The target is a DUF1488 domain-containing protein from Burkholderiales.

Target sequence: MMAIHFPRRPGVYTINTTVAFPAQLNGFDVICEIAVEAPQDHFGASSASGPNLVAAFEANRAMIEVIAREKLPQRAPAGRCVLESADF

Starting minibinder: RRRLRELYEKFEYMMSRLAALEEYLKERVGDDEAVEVLIRQLYSIVSRWFFDELQRISAEEARQ

Predicted structure:
Amino acid sequence: MMAIHFPRRPGVYTINTTVAFPAQLNGFDVICEIAVEAPQDHFGASSASGPNLVAAFEANRAMIEVIAREKLPQRAPAGRCVLESADF
Amino acid sequence: RRRLRELYEKFEYMMSRLAALEEYLKERVGDDEAVEVLIRQLYSIVSRWFFDELQRISAEEARQ
Repeated sequence: MMAIHFPRRPGVYTINTTVAFPAQLNGFDVICEIAVEAPQDHFGASSASGPNLVAAFEANRAMIEVIAREKLPQRAPAGRCVLESADF
Repeated sequence: RRRLRELYEKFEYMMSRLAALEEYLKERVGDDEAVEVLIRQLYSIVSRWFFDELQRISAEEARQ
């Protein structure tokens, strides 16, 4: 069984117009990011400002983490997992 | 702003160097479980460092 955990640390807006959040895969730290279009397309973010994106991310974090859990095994070997609108 | 850009440049550089190292080791050593674990540990160290710094800088900027 693959062990995936999401630490309870606030998401952080990045210069790549994503919200970054941490994950752990089998005890190895991995950075997850969600691209701005996903919150706008699926979670009701009306603007791309950093605070609005982080707020939309935190409000929908449980669902985002479900999708991230599904994608991490394939995307995480390089220490980074980027989610896009198409993943939802 | 400049601090975040510098952080990202360092992160991308380190990840690029790790990716190059990973490819080199796989070419020379092939599939080796111990080598794979060490490579994953290196990626993990860089990833934790990056998020810790990202959060720290973002918190400092929010106070200004």

All structures and outcomes described here are computed predictions, and none has been measured in the laboratory.

The first design makes the swaps R48K/F51L in the binder's second helix, and predicted binding is weaker than at the start. Binder Arg48 forms a salt bridge with target Asp29; lysine loses it and lies near the target's like-charged Arg9. Binder Phe51 spreads across target Arg9, Val12, Ala20, Phe21, Pro22 and Ile31, whereas the smaller leucine covers only Pro22 and Ile31, with a backbone hydrogen bond to Arg9. Either loss could matter. The starting sequence remains the working design.

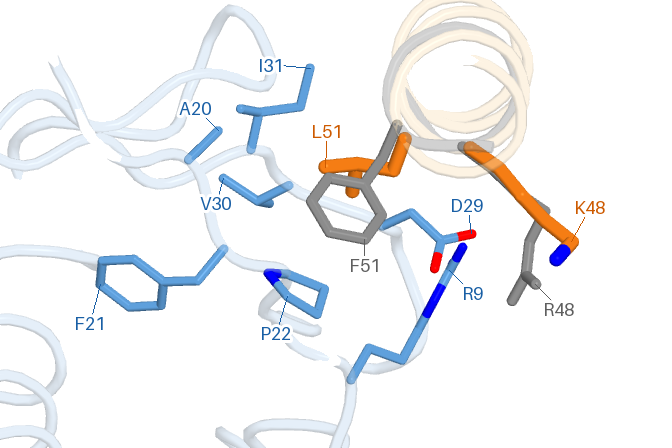
F51L and R48K, with old side chains in gray, new ones in orange, and target residues, including Arg9, Pro22, Asp29 and Ile31, in blue. Here and below, any dashes link polar atoms that lie close in one sampled model; the description keeps to bonds found in a majority of the models.

R48N/L54Y, on the same helix, scores far below the working design. The model cannot place this binder reliably, so its contacts are unknown. Neutral asparagine cannot keep the salt bridge to target Asp29, and tyrosine may be too bulky where binder Leu54 meets target Val12. Neither swap is kept.

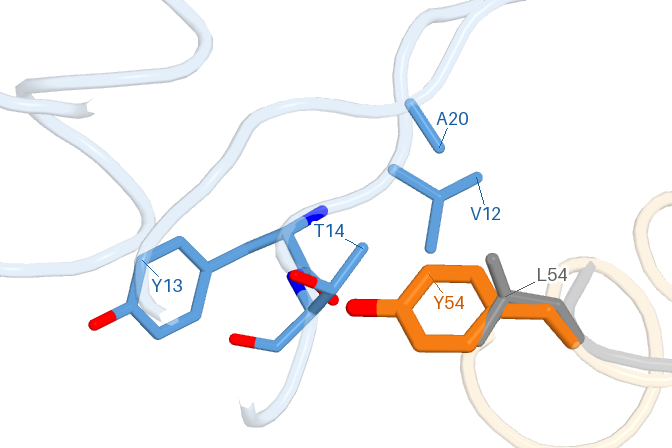
L54Y laid onto the working design's pose, beside target Val12, Tyr13, Thr14 and Ala20.

With Y8R/Y43F/F50Y, predicted binding is stronger. In the binder's first helix, Tyr8 lies against target Thr14, Ile15 and Asn16. Arginine keeps the Ile15 contact and adds a salt bridge to target Glu33, although it also approaches the target's positive Arg80. In the second helix, Phe43 retains target Gly79 but loses Ala78, and Tyr50 rests on target Ile31 as phenylalanine did. The new charge pair is a plausible source of the gain, but it is not tested alone. All three swaps enter the working design.

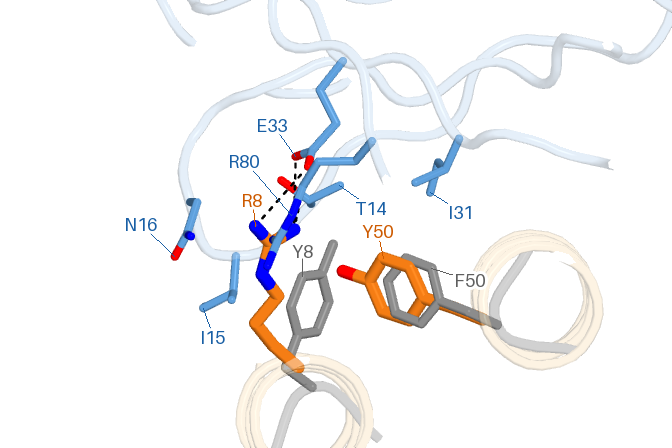
Y8R and F50Y with target Thr14, Ile15, Asn16, Ile31, Glu33 and Arg80.

The design carrying F11Y/V37I/R40M is more likely to bind, by the model. Binder Arg40 lies against target Phe28 and Pro77 and hydrogen-bonds to the Pro77 backbone. Methionine keeps only Phe28, but its flexible, nonpolar chain may suit that aromatic ring better. Binder Ile37 grazes the same ring, as valine did, while Tyr11 sits more loosely on target Arg80 than phenylalanine. Elsewhere, binder Phe43 picks up target Ala78. The contacts do not clearly explain the gain. This becomes the working design.

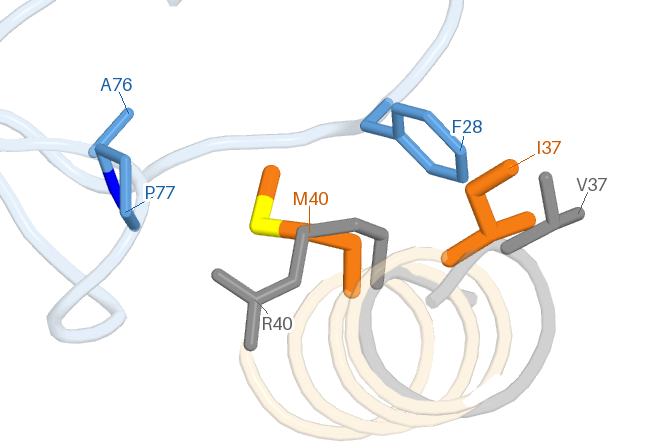
R40M and V37I near target Phe28, Ala76 and Pro77.

R5I/S44Q makes predicted binding much weaker and is discarded. Binder position 5 touches target Ile15 with either side chain. In the second helix, Gln44 preserves serine's contacts with target Phe28 and Asp29, including the hydrogen bond to the Asp29 backbone, but lacks the bond to its side chain. The longer glutamine may fit this close approach poorly, though such modest contact changes explain the large drop only in part.

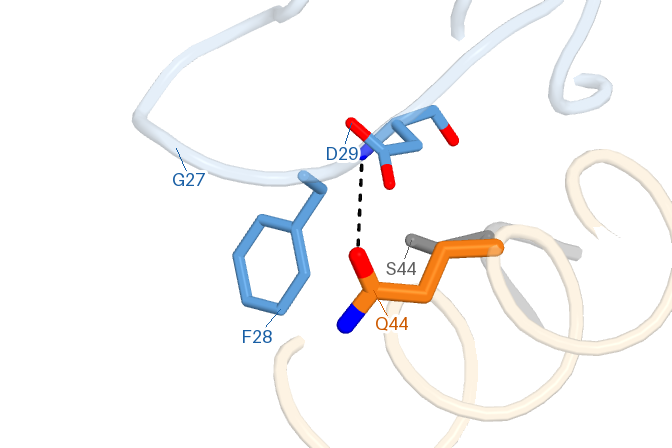
S44Q beside target Gly27, Phe28 and Asp29.

Next comes E22K/Q55E, which scores above the working design. In the binder's first helix, Glu22 hardly reaches target Pro77, whereas lysine donates a hydrogen bond to its backbone. In the second, the hydrogen bond from Gln55 to target Arg9 becomes a salt bridge with glutamate. Binder Ser47 and Tyr50 also gain contact with target Val30 and Ile31, respectively. Each swap complements a polar group on the target, so both may help, and both are carried forward.

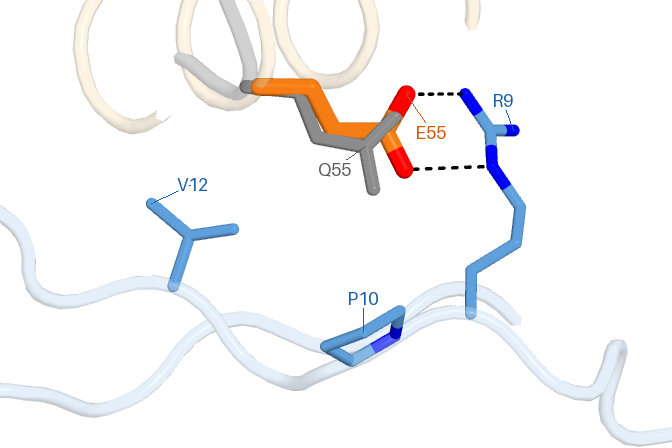
Q55E with target Arg9, Pro10 and Val12.

M15L/Q41G/S47N leaves the binder less likely to bind, by the model. Binder position 15 shifts from target Gly79 to Arg80, and glycine at 41 removes a side chain that lay on target Phe28. Replacing binder Ser47 with asparagine adds hydrogen bonds to the backbone of target Asp29 and Gly79 but gives up Val30. Binder Tyr11 and Tyr50 lose their packing too, so the new bonds may come at the expense of the surrounding fit. The working design stands.

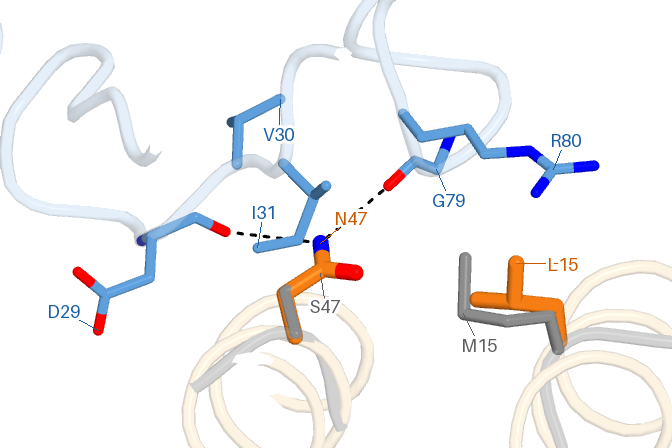
S47N and M15L among target Asp29, Val30, Ile31, Gly79 and Arg80.

For M40K/Y50K, predicted binding is far weaker. In the working design, Met40 touches target Phe28 and Ala76; lysine loses Ala76 and brings a charge to this nonpolar patch. Binder Lys50 stays on target Ile31 and pairs with Glu33, but the salt bridges from binder Arg8 to target Glu33 and from binder Glu12 to target Arg80 disappear. The new pair seems to displace existing ones. Both swaps are dropped.

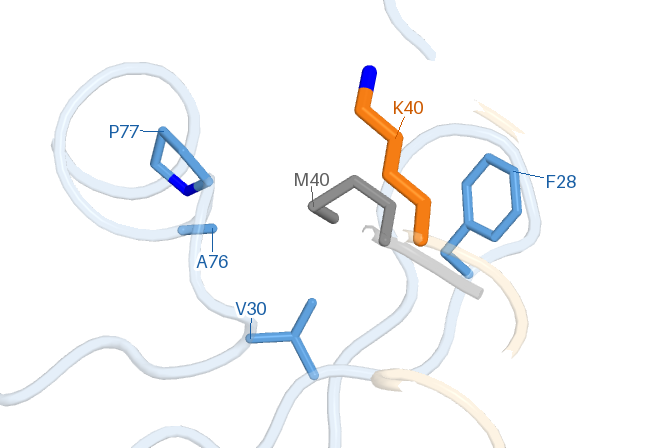
M40K beside target Phe28, Val30, Ala76 and Pro77.

The pair S47V/F51M scores far below the working design and is set aside. Binder Val47 keeps serine's contacts with target Val30 and Ile31 and adds Asp29, though it has no hydroxyl. Binder Met51 holds target Ala20, Phe21 and Ile31 but no longer covers Arg9, Val12 or Pro22. As with leucine earlier, the reduced coverage suggests that this site prefers a broad aromatic ring, although the branched valine may share the blame.

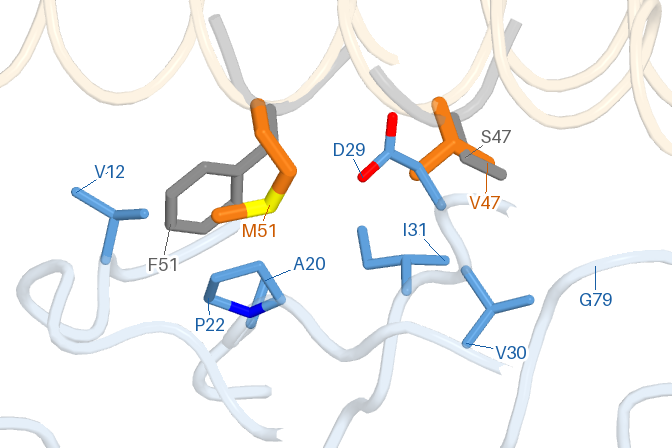
F51M and S47V with target residues including Val12, Ala20, Pro22, Val30 and Ile31.

After E23A/I45Q/S47N, predicted binding is weaker, so the working design is unchanged. Binder positions 23 and 45 have no lasting contact with the target before or after. Asn47 again bonds to the backbone of target Asp29 and Gly79, this time keeping Val30, and binder Tyr50 again loses target Ile31. Its presence in two poorer designs casts suspicion on asparagine, though the other swaps could affect the binder's own fold.

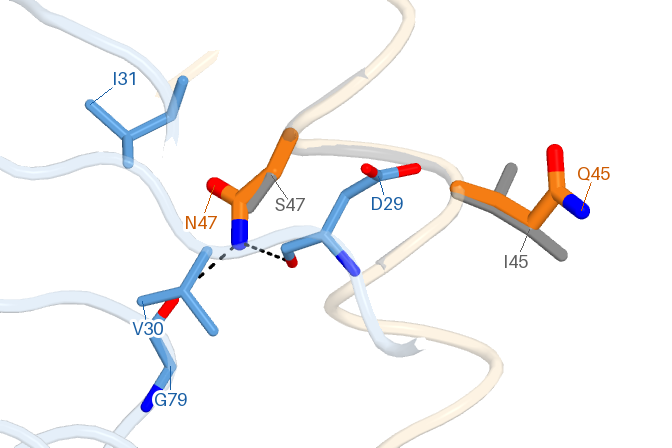
S47N and I45Q with target Asp29, Val30, Ile31 and Gly79.

M14L/I39A/Q41G scores about level with the working design and is not adopted. Binder positions 14 and 39 make no consistent target contact, and Gly41 gives up most of glutamine's contact with target Phe28. That contact appears dispensable, which points further toward Asn47 as the liability in M15L/Q41G/S47N. Binder Ser47 and Tyr50 also lose target Val30 and Ile31 here, so those losses alone are unlikely to explain the asparagine results.

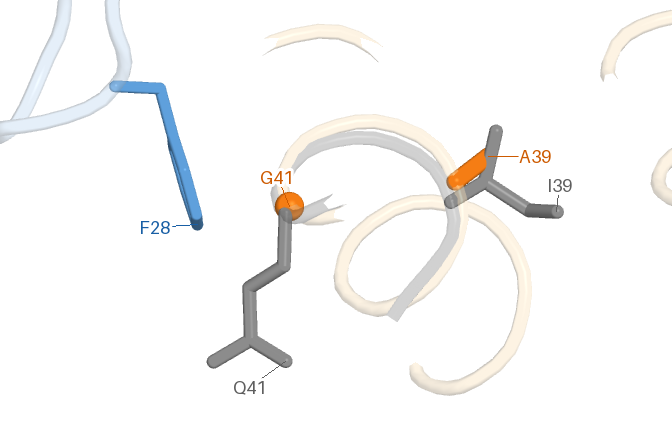
Q41G and I39A with target Phe28.

With L4F/M40D, the binder is much less likely to bind, by the model. Binder Leu4 rests on target Ile15, whereas phenylalanine only brushes Tyr13. Binder Asp40 still meets target Phe28 but loses Ala76. A short, charged side chain is costly to shield from water, so aspartate probably suits this patch poorly, though its effect cannot be separated from that of Phe4. Neither is retained.

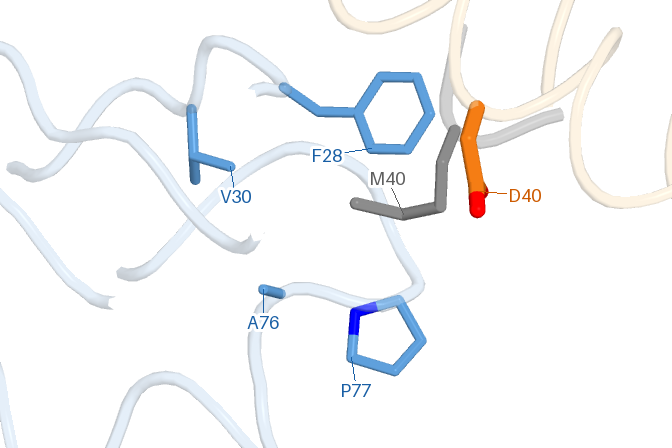
M40D near target Phe28, Val30, Ala76 and Pro77.

M15L/S58T leaves predicted binding about the same. Binder position 15 again trades target Gly79 for Arg80, and threonine at 58, with its extra methyl group, settles on target Val12, which serine only skims. Binder Arg8 gains target Asn16, while binder Leu4, Tyr11 and Tyr50 lose packing. These changes may cancel or simply count for little. The working design stays.

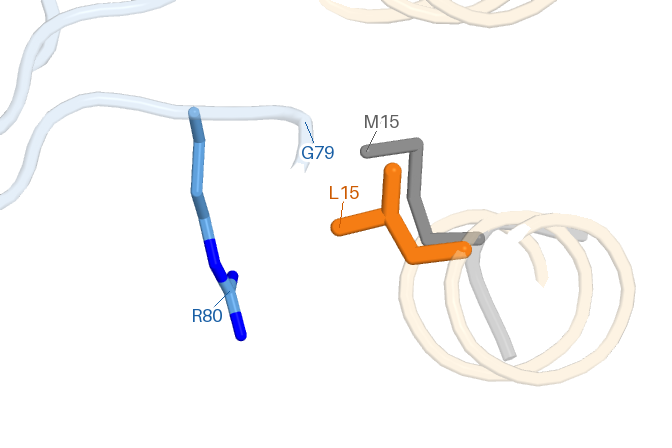
M15L beside target Gly79 and Arg80.

The M14L/A59E design is about as likely to bind as the working design, by the model. Neither binder position, one on each helix, engages the target steadily with either side chain, which probably explains why even an added charge is tolerated. The swaps are not carried forward.

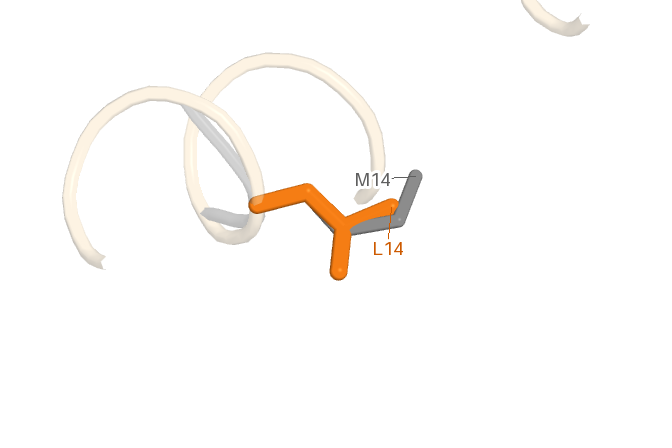
M14L, with no target residue close enough to be drawn.

For R1Q/L4I, predicted binding is essentially unchanged. The binder's first residue only grazes target Ile15, whether arginine or glutamine. Isoleucine at binder position 4 exchanges leucine's packing on Ile15 for light contact with target Thr14 and Ile15, suggesting that this end of the binder contributes little. The working design is retained.

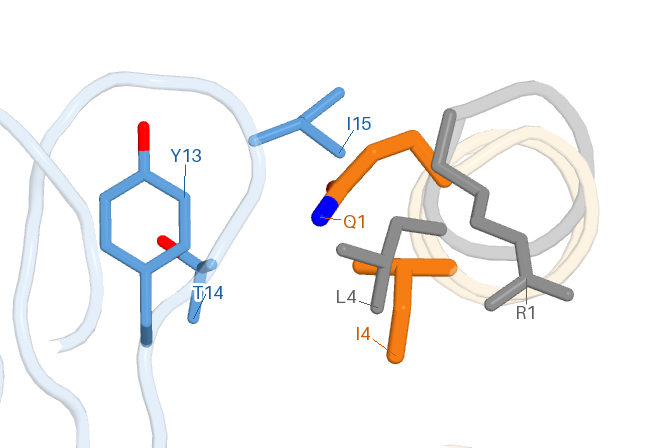
L4I and R1Q near target Tyr13, Thr14 and Ile15.

M40L/L54E/S58T, all in the second helix, scores far below the working design and is rejected. No dependable pose emerges, so only the old contacts offer clues. Binder Leu54 lies on target Val12 and Thr14, where glutamate would replace nonpolar packing with a charge. Branched leucine might also fit target Phe28 and Ala76 less well than binder Met40. S58T, tolerated earlier, seems the least likely cause.

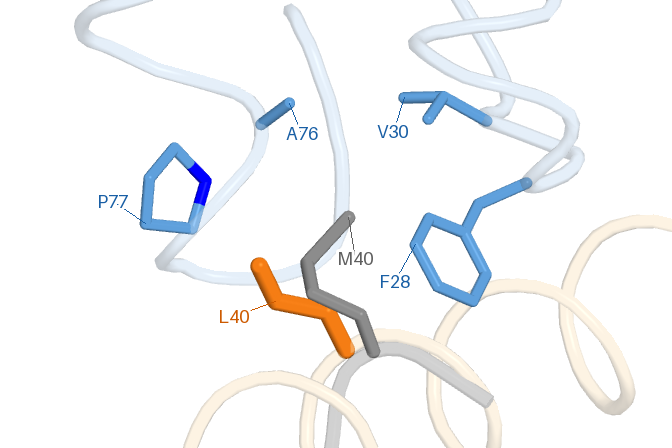
M40L laid onto the working design's pose, with target Phe28, Val30, Ala76 and Pro77.

The best design overall carries Y8R/F11Y/E22K/V37I/R40M/Y43F/F50Y/Q55E. Its predicted binding is much stronger than that of the start, and its interface is modelled with confidence.

Final sequence: RRRLRELREKYEYMMSRLAALKEYLKERVGDDEAVEILIMQLFSIVSRWYFDELERISAEEARQ

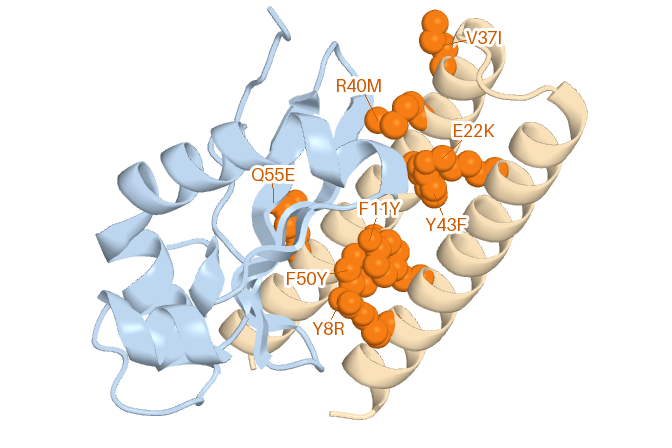
The whole final complex, with the target in pale blue, the binder in pale orange, and side chains that differ from the start as orange spheres.

Against this target, the predictions favor a largely nonpolar face on the binder's second helix. It offers an aromatic Phe51 to the surface around target Ala20, Pro22 and Ile31, an aliphatic Leu54 to target Val12 and Thr14, and a flexible, uncharged Met40 to target Phe28 and Ala76. The rings of binder Phe43 and Tyr50 flank this face, and small serines at 44 and 47 lie against the target strand from Phe28 to Ile31.

Around that core, the favored design has complementary polar groups: binder Arg8 for target Glu33, binder Glu12 for target Arg80, binder Asp52 and Glu55 for target Arg9, and binder Lys22 for the backbone of target Pro77. Binder positions 1, 14, 39, 41 and 59 appear tolerant of the swaps tried.

Because the swaps come in groups, rules for single positions remain inferences. Within that limit, the predictions favor avoiding lysine or aspartate at binder position 40, larger side chains at 44 and 47, loss of the ring at 51, tyrosine or glutamate at 54, and new charges that compete with existing salt bridges.